Shaping a nanobody against a BolA-like protein

A tyrosine on a helix, near an arginine, a lysine and a beta strand, marks this site on a BolA-like protein from Debaryomycetaceae. Every structure and outcome here comes from computation, with nothing measured.

Target: MSNPSTIIKSSDAPGPIEESIVEKLVNNLNPSYLKIANDSSKHAHHAGIRGATNVTESHFRIEVISNEFEGKNMPTRHRLIYSLLDDELKNKGVHALQMKTKTETESKK

Starting nanobody: QVQLQESGGGLVQAGGSLRLSCAASGSVSFIFDAGWYRQAPGKQRELLASISIGDRTNYADSVKDRFTISRDNAKNTVYLQINSLKPEDTAVYYCNSILLLEDGIIARYWGQGTQVTVSS

Folding the sequences together gives this model.
């Protein structure tokens, strides 16, 4: 159970920012489940993304199941993830992360 | 809808002070990181001050000792105290924040800016 995990990437050939996000989350959260979707194309046609240098890896949806979230409310879980991914949000042009975070117990409900 | 709104700008005499505010409104749970920038006409936007989730602050050398960034997490508001103002401080001042929204999204937002004009 703890060794095998399910990792579902956005495609067969995800970009380098997605790969960095996946690596950081796997290494630091040891998730039983991680799914990441790249929503950047849904936002590249909106006025808010015009002029941005990163239009292909700017918006991600992430679902992560990890027992590292035990005893933590949603803001605390998202603070932890922010601390892992701050380079992507501050320096690599990731504009938004939409996250669903659960423990293994929460995922069974 | 989530917005950052700057306020507290205006016209001030050289040597004076202003307190700028940046309030996050809408379904905002928390401010992770915030910064204050300024942009004078014809110049690039410059970072003046930043404050991290752990309240660690950082300042540009040009404003060190005159500007102070702070925040009030209960009000989802970030402040910039700007003292000993000089005519060269005249610019539009912008805040930028990385926010946690109540639906779990982490995203970066910019305010629309507030004008600071320093007369000699």
């Amino acid at each position: 159970m703890s060794n095998p995990s399910t990792i579902i990437k956005s495609s067969d050939a995800p970009g380098p920012i997605e790969e960095s996000i996946v690596e950081k989350l796997v290494n630091n959260l040891n998730p039983s489940y991680l799914k990441i979707a790249n929503d950047s194309s849904k936002h590249a046609h909106h006025a808010g993304i015009r002029g941005a240098t990163n239009v292909t890896e700017s918006h991600f949806r992430i679902e992560v199941i990890s027992n590292e979230f035990e005893g933590k409310n949603m803001p605390t879980r998202h603070r932890l993830i922010y601390s892992l991914l701050d380079d992507e949000l501050k320096n690599k042009g990731v504009h938004a992360l939409q996250m669903k975070t659960k423990t293994e117990t929460e995922s069974k409900k | 809808q989530v917005q950052l709104q700057e306020s507290g700008g205006g016209l001030v005499q050289a040597g004076g002070s202003l307190r700028l505010s940046c309030a996050a409104s809408g379904s905002v749970s928390f401010i992770f990181d915030a910064g204050w920038y300024r942009q004078a006409p014809g110049k690039q936007r410059e970072l003046l001050a930043s404050i991290s989730i752990g309240d660690r602050t950082n300042y540009a050398d040009s404003v060190k000792d005159r500007f102070t960034i702070s925040r009030d997490n209960a009000k989802n508001t970030v402040y910039l105290q700007i003292n000993s103002l000089k005519p060269e401080d005249t610019a539009v001042y912008y805040c930028n924040s990385i926010l946690l929204l109540e639906d779990g999204i982490i995203a970066r937002y910019w305010g629309q800016g507030t004008q600071v004009t320093v007369s000699s």

Numbering runs sequentially along each chain rather than by an antibody scheme. Initially, binder F32 and D33 in CDR1 and I98 and I106 in CDR3 surround that tyrosine, target Y82. Each variant changes the binder and is built from, and compared with, the best design so far.

Problem: Is the I105E variant predicted to gain or lose affinity?

Solution: It gains predicted affinity, and I105E is kept. This CDR3 position rests against target Q98 before and after, and glutamate may suit that polar neighbour better. Elsewhere, binder I98 and R108 add contacts with target L89 and H95, while binder F32 leaves target H78 and binder I53 leaves target R79.

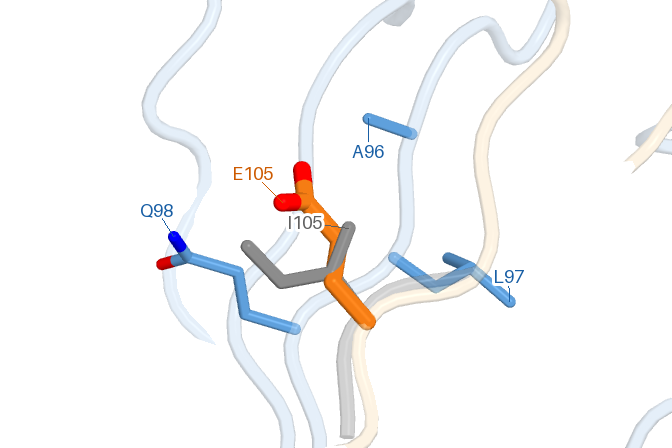
I105E beside target A96, L97 and Q98, with the old side chain gray, the new one orange and target residues blue. In every panel, a dashed line is a polar contact in that particular model; the text goes by what most predictions agree on, which may be fewer bonds.

Problem: Does F30E+F32D do anything to binding?

Solution: Yes, it greatly weakens predicted binding, and no reliable pose emerges. Both CDR1 phenylalanines lie against target R79, and F32 also meets target Y82. Acids might seem natural partners for arginine, but apparently cannot replace these rings together.

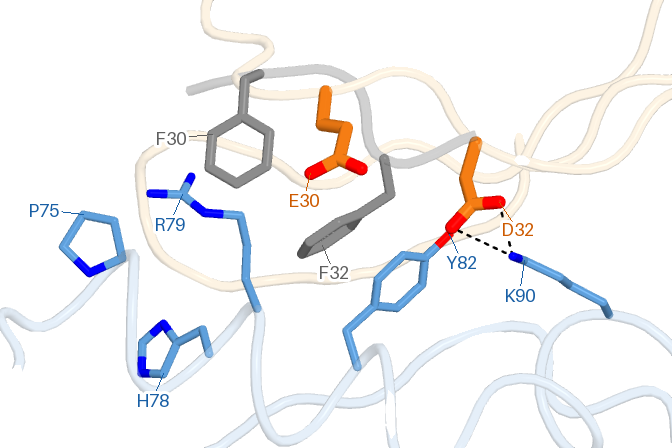
F30E+F32D near target R79 and Y82.

Problem: Categorise G104D+I106Y: affinity-enhancing, affinity-reducing or affinity-neutral?

Solution: Strongly affinity-reducing in the prediction, with the binder's placement uncertain. In CDR3, G104 makes a backbone hydrogen bond to target H78, and I106 nestles among target Y82, L89 and M99. Added charge, added bulk or both could disrupt this fit.

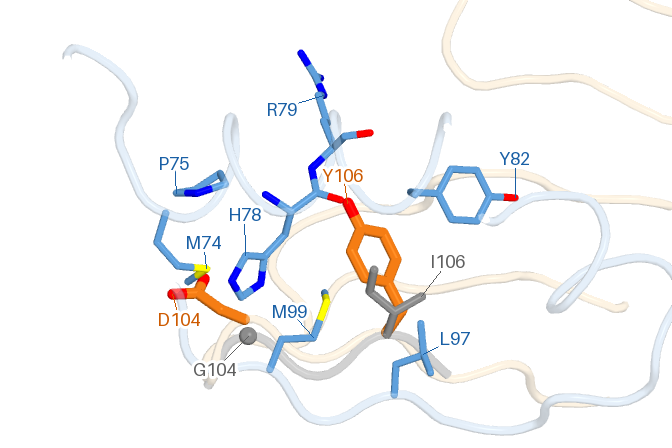
G104D+I106Y laid onto the earlier pose, with target H78, Y82 and M99.

Problem: Is S29V likely to reinforce the interaction?

Solution: No, predicted binding stays about the same, so serine remains. Serine has no steady target partner, whereas valine reaches from CDR1 to target P75. Contacts also appear elsewhere, yet the additions bring no clear benefit.

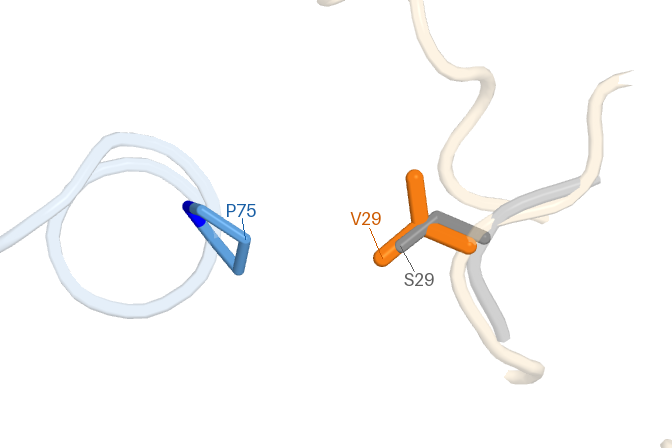
S29V beside target P75.

Problem: Would F30Y+R108E be considered affinity-maturing?

Solution: No, it erodes predicted affinity, and the pose changes. Binder R108 in CDR3 hydrogen-bonds to the backbone of target L89, K90 and H95, while glutamate only grazes target H46. Binder residue 30 moves from target R79 to Y82. Losing the arginine's bonds plausibly hurts, though neither change is tested alone.

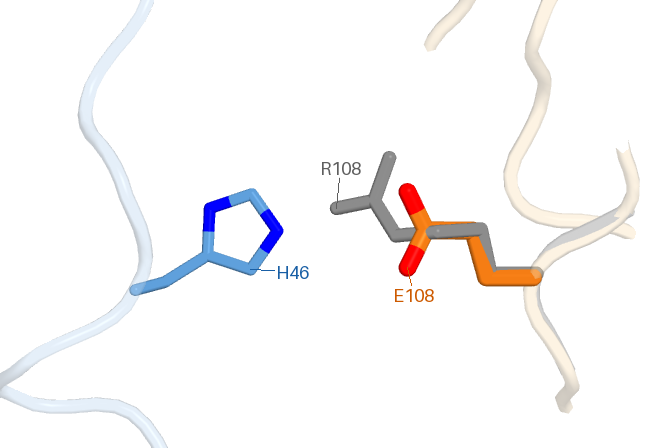
R108E near target H46, with the old binder laid onto the new pose.

Problem: Would F32L+I98V be preferred over the best design so far?

Solution: No, neither design is predicted to bind noticeably better, and the pair is dropped. Binder residue 32 gives up target R79, and binder residue 98 gives up target L89 and K90. Both smaller hydrophobic side chains still touch target Y82, which may be enough.

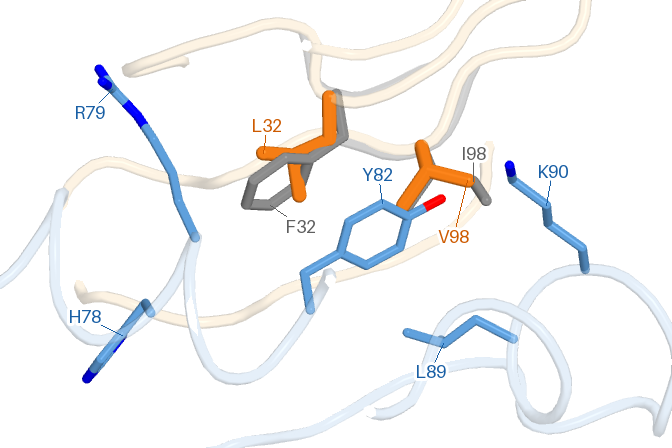
F32L+I98V with target R79, Y82, L89 and K90.

Problem: Does the L100V+A107G variant gain or lose affinity?

Solution: It loses a great deal of predicted affinity and sits differently. Binder residue 100 trades target P75 and H78 for Y82, while binder residue 107 loses its hold on target A96. Trimming both side chains may leave CDR3 poorly supported and too flexible.

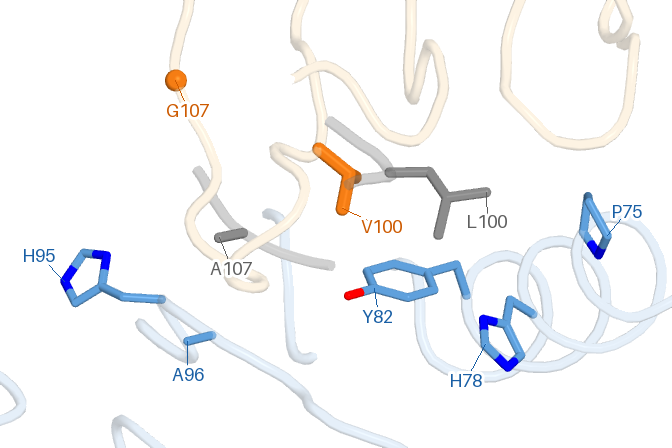
L100V+A107G with target P75, H78, Y82 and A96.

Problem: Does G104L affect binding at all?

Solution: Yes, predicted binding weakens sharply, leaving no dependable pose. Glycine brings the binder's backbone up to target H78, where a bulky leucine probably lacks room.

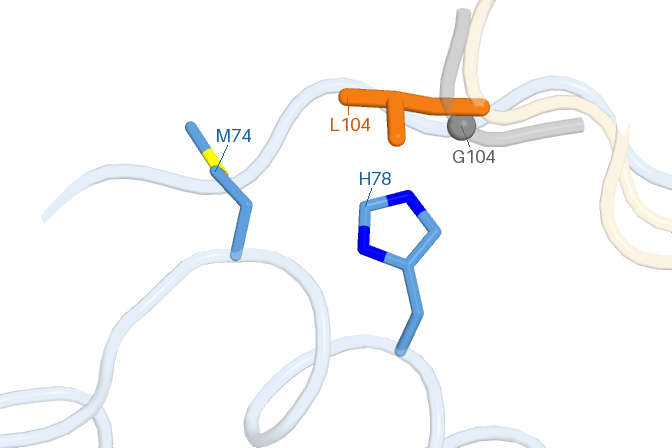
G104L beside target M74 and H78.

Problem: Is D33E affinity-enhancing, affinity-reducing or affinity-neutral?

Solution: Affinity-reducing, as modelled. Glutamate preserves the salt bridge to target K90 but loses aspartate's hydrogen bond and packing with target Y82. The charge is identical, so the shorter reach seems to be what serves both partners.

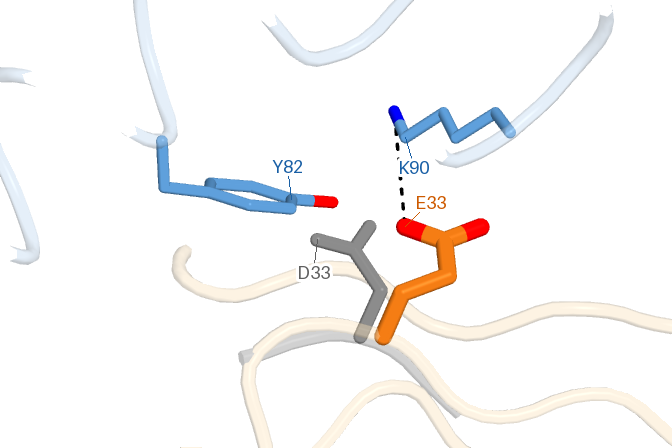
D33E with target Y82 and K90.

Problem: Is the interaction likely to be reinforced by F32Y+E105L?

Solution: No, it is predicted to be severely undermined, with no trustworthy pose. One change adds a hydroxyl to the ring against target R79 and Y82, and the other puts a hydrophobic residue back beside target Q98. Either could contribute.

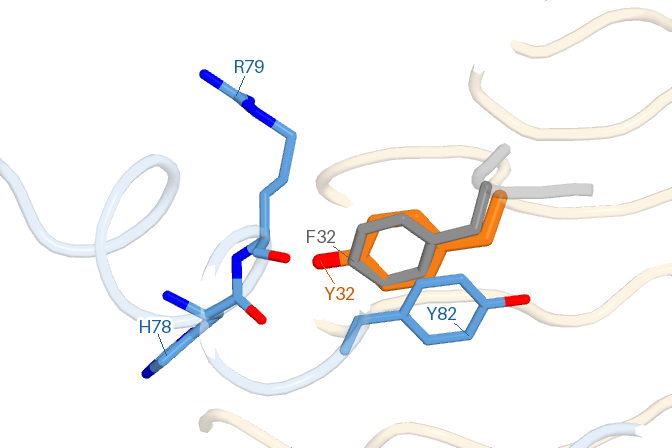
F32Y with target H78, R79 and Y82.

Problem: Would I106R count as an affinity-maturing change?

Solution: No, predicted affinity falls steeply and the binder finds no clear placement. Isoleucine fits among target Y82, L89 and M99 while its backbone pairs with target L97. A long, charged arginine is probably a poor match for this greasy patch.

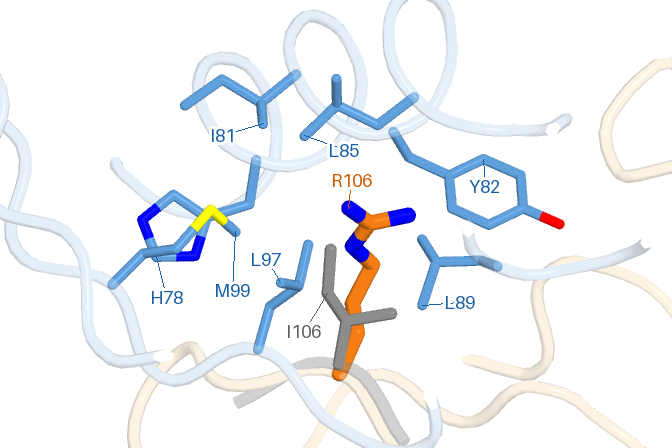
I106R laid onto the earlier pose, among target Y82, L89, L97 and M99.

Problem: Would I106S+A107N be preferred for engaging the target?

Solution: No, the best design so far is predicted to bind far better, and the variant's pose is unresolved. Serine removes hydrophobic bulk from the same patch, and asparagine replaces the methyl against target A96. Two polar residues likely suit these nonpolar partners poorly.

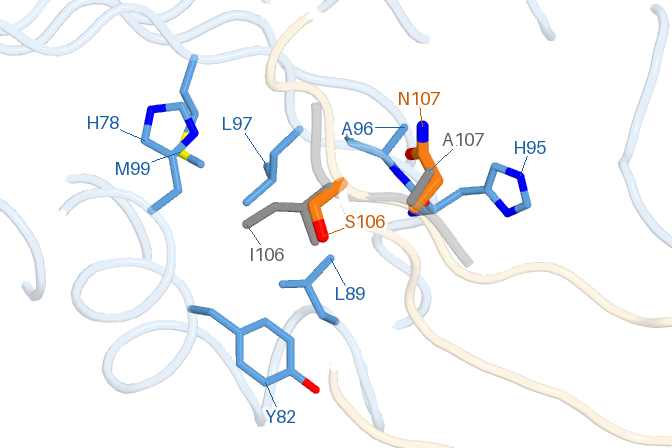
I106S+A107N laid onto the earlier pose, with target Y82, L89, A96 and M99.

Problem: Does I106M gain or lose affinity for the target?

Solution: It loses heavily in the prediction, without a convincing pose. Methionine is hydrophobic too, so the patch at target Y82, L89 and M99 seems to select for shape. Isoleucine's branching may also favor the extended backbone that pairs with target L97.

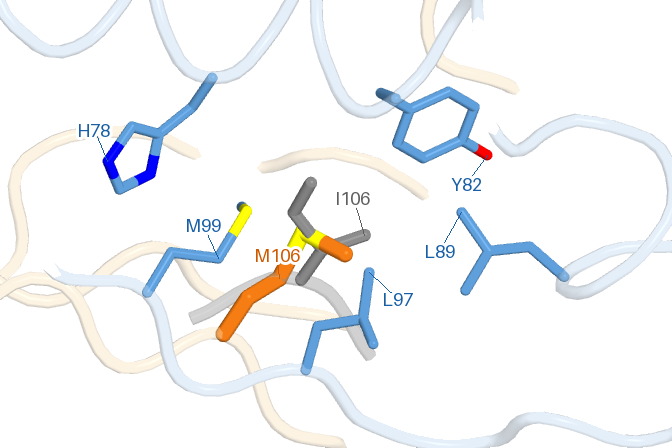
I106M among target Y82, L89, L97 and M99.

Problem: Does I98E do anything to binding?

Solution: Yes, modelled binding is much weaker, and no pose is credible. Binder I98 touches target Y82, L89 and K90. Burying a carboxylate there probably costs more than the nearby lysine can repay.

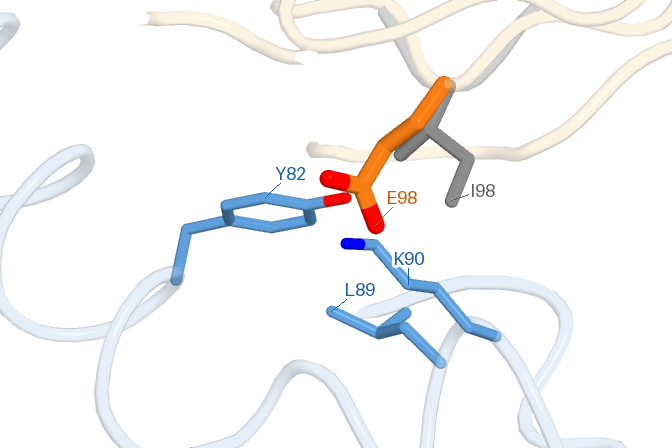
I98E laid onto the earlier pose, with target Y82, L89 and K90.

Problem: Categorise F32L+G104A: affinity-enhancing, affinity-reducing or affinity-neutral?

Solution: Strongly affinity-enhancing in the prediction, and both changes are kept. Leucine retains the contacts with target R79 and Y82. Binder residue 104 exchanges its backbone hydrogen bond to target H78 for bonds to target Q98 and the backbone of M99. The backbone of binder D103 also bonds to target Q98, and binder I53 regains target R79, although some CDR3 packing is lost.

Closer pairing with the target strand is a plausible cause, with alanine small enough to fit where leucine apparently cannot. The neutral result for F32L+I98V points toward G104A, but no variant isolates it.

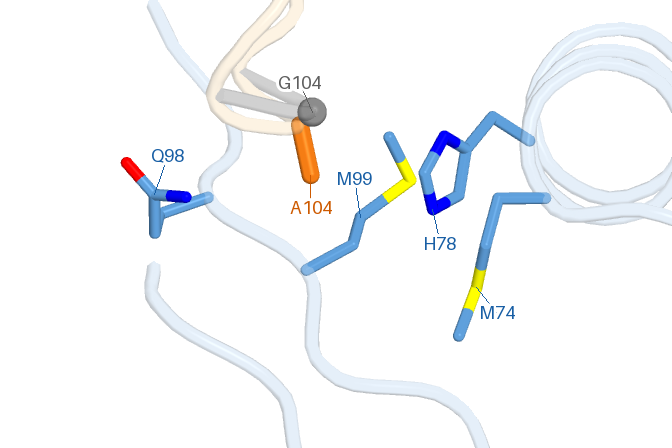
G104A with target H78, Q98 and M99.

Problem: Is S29V+I53M likely to reinforce the interaction?

Solution: Yes, predicted binding improves, and both changes are kept. Valine again adds a contact with target P75. In CDR2, the longer methionine holds isoleucine's contact with target R79 and also reaches Y82. S29V alone is neutral in an earlier design, which suggests a role for methionine, though the background now differs.

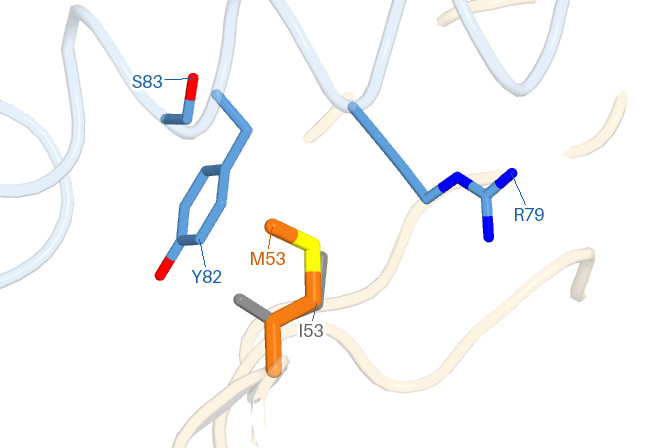
I53M with target R79, Y82 and S83.

The best design overall carries S29V+F32L+I53M+G104A+I105E. It is predicted to bind far better than the starting nanobody, and its interface is modelled with confidence.

Final nanobody: QVQLQESGGGLVQAGGSLRLSCAASGSVVFILDAGWYRQAPGKQRELLASISMGDRTNYADSVKDRFTISRDNAKNTVYLQINSLKPEDTAVYYCNSILLLEDAEIARYWGQGTQVTVSS

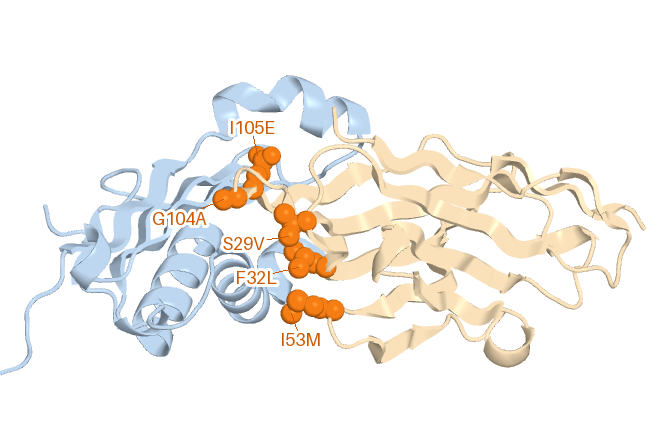
The final complex, with the target pale blue, the binder pale orange and side chains that differ from the start as orange spheres.

What does this target want from a binder? The predictions favor hydrophobic side chains around target Y82, supplied by binder L32, M53, I98 and I106, with a short acid, D33, linking target Y82 and K90. Binder position 106 looks especially demanding, since even methionine cannot stand in for isoleucine. They also favor a CDR3 backbone bonded to target M99, L97 and H95 through binder A104, I106 and R108, supported by L100 and A107, with glutamate preferred to isoleucine at 105.

The predictions argue against charge at binder position 98 or 106, bulk at 104 and a longer acid at 33. Less directly, paired changes warn against acids at 30 and 32, trimming 100 and 107, and reversing the charge at 108.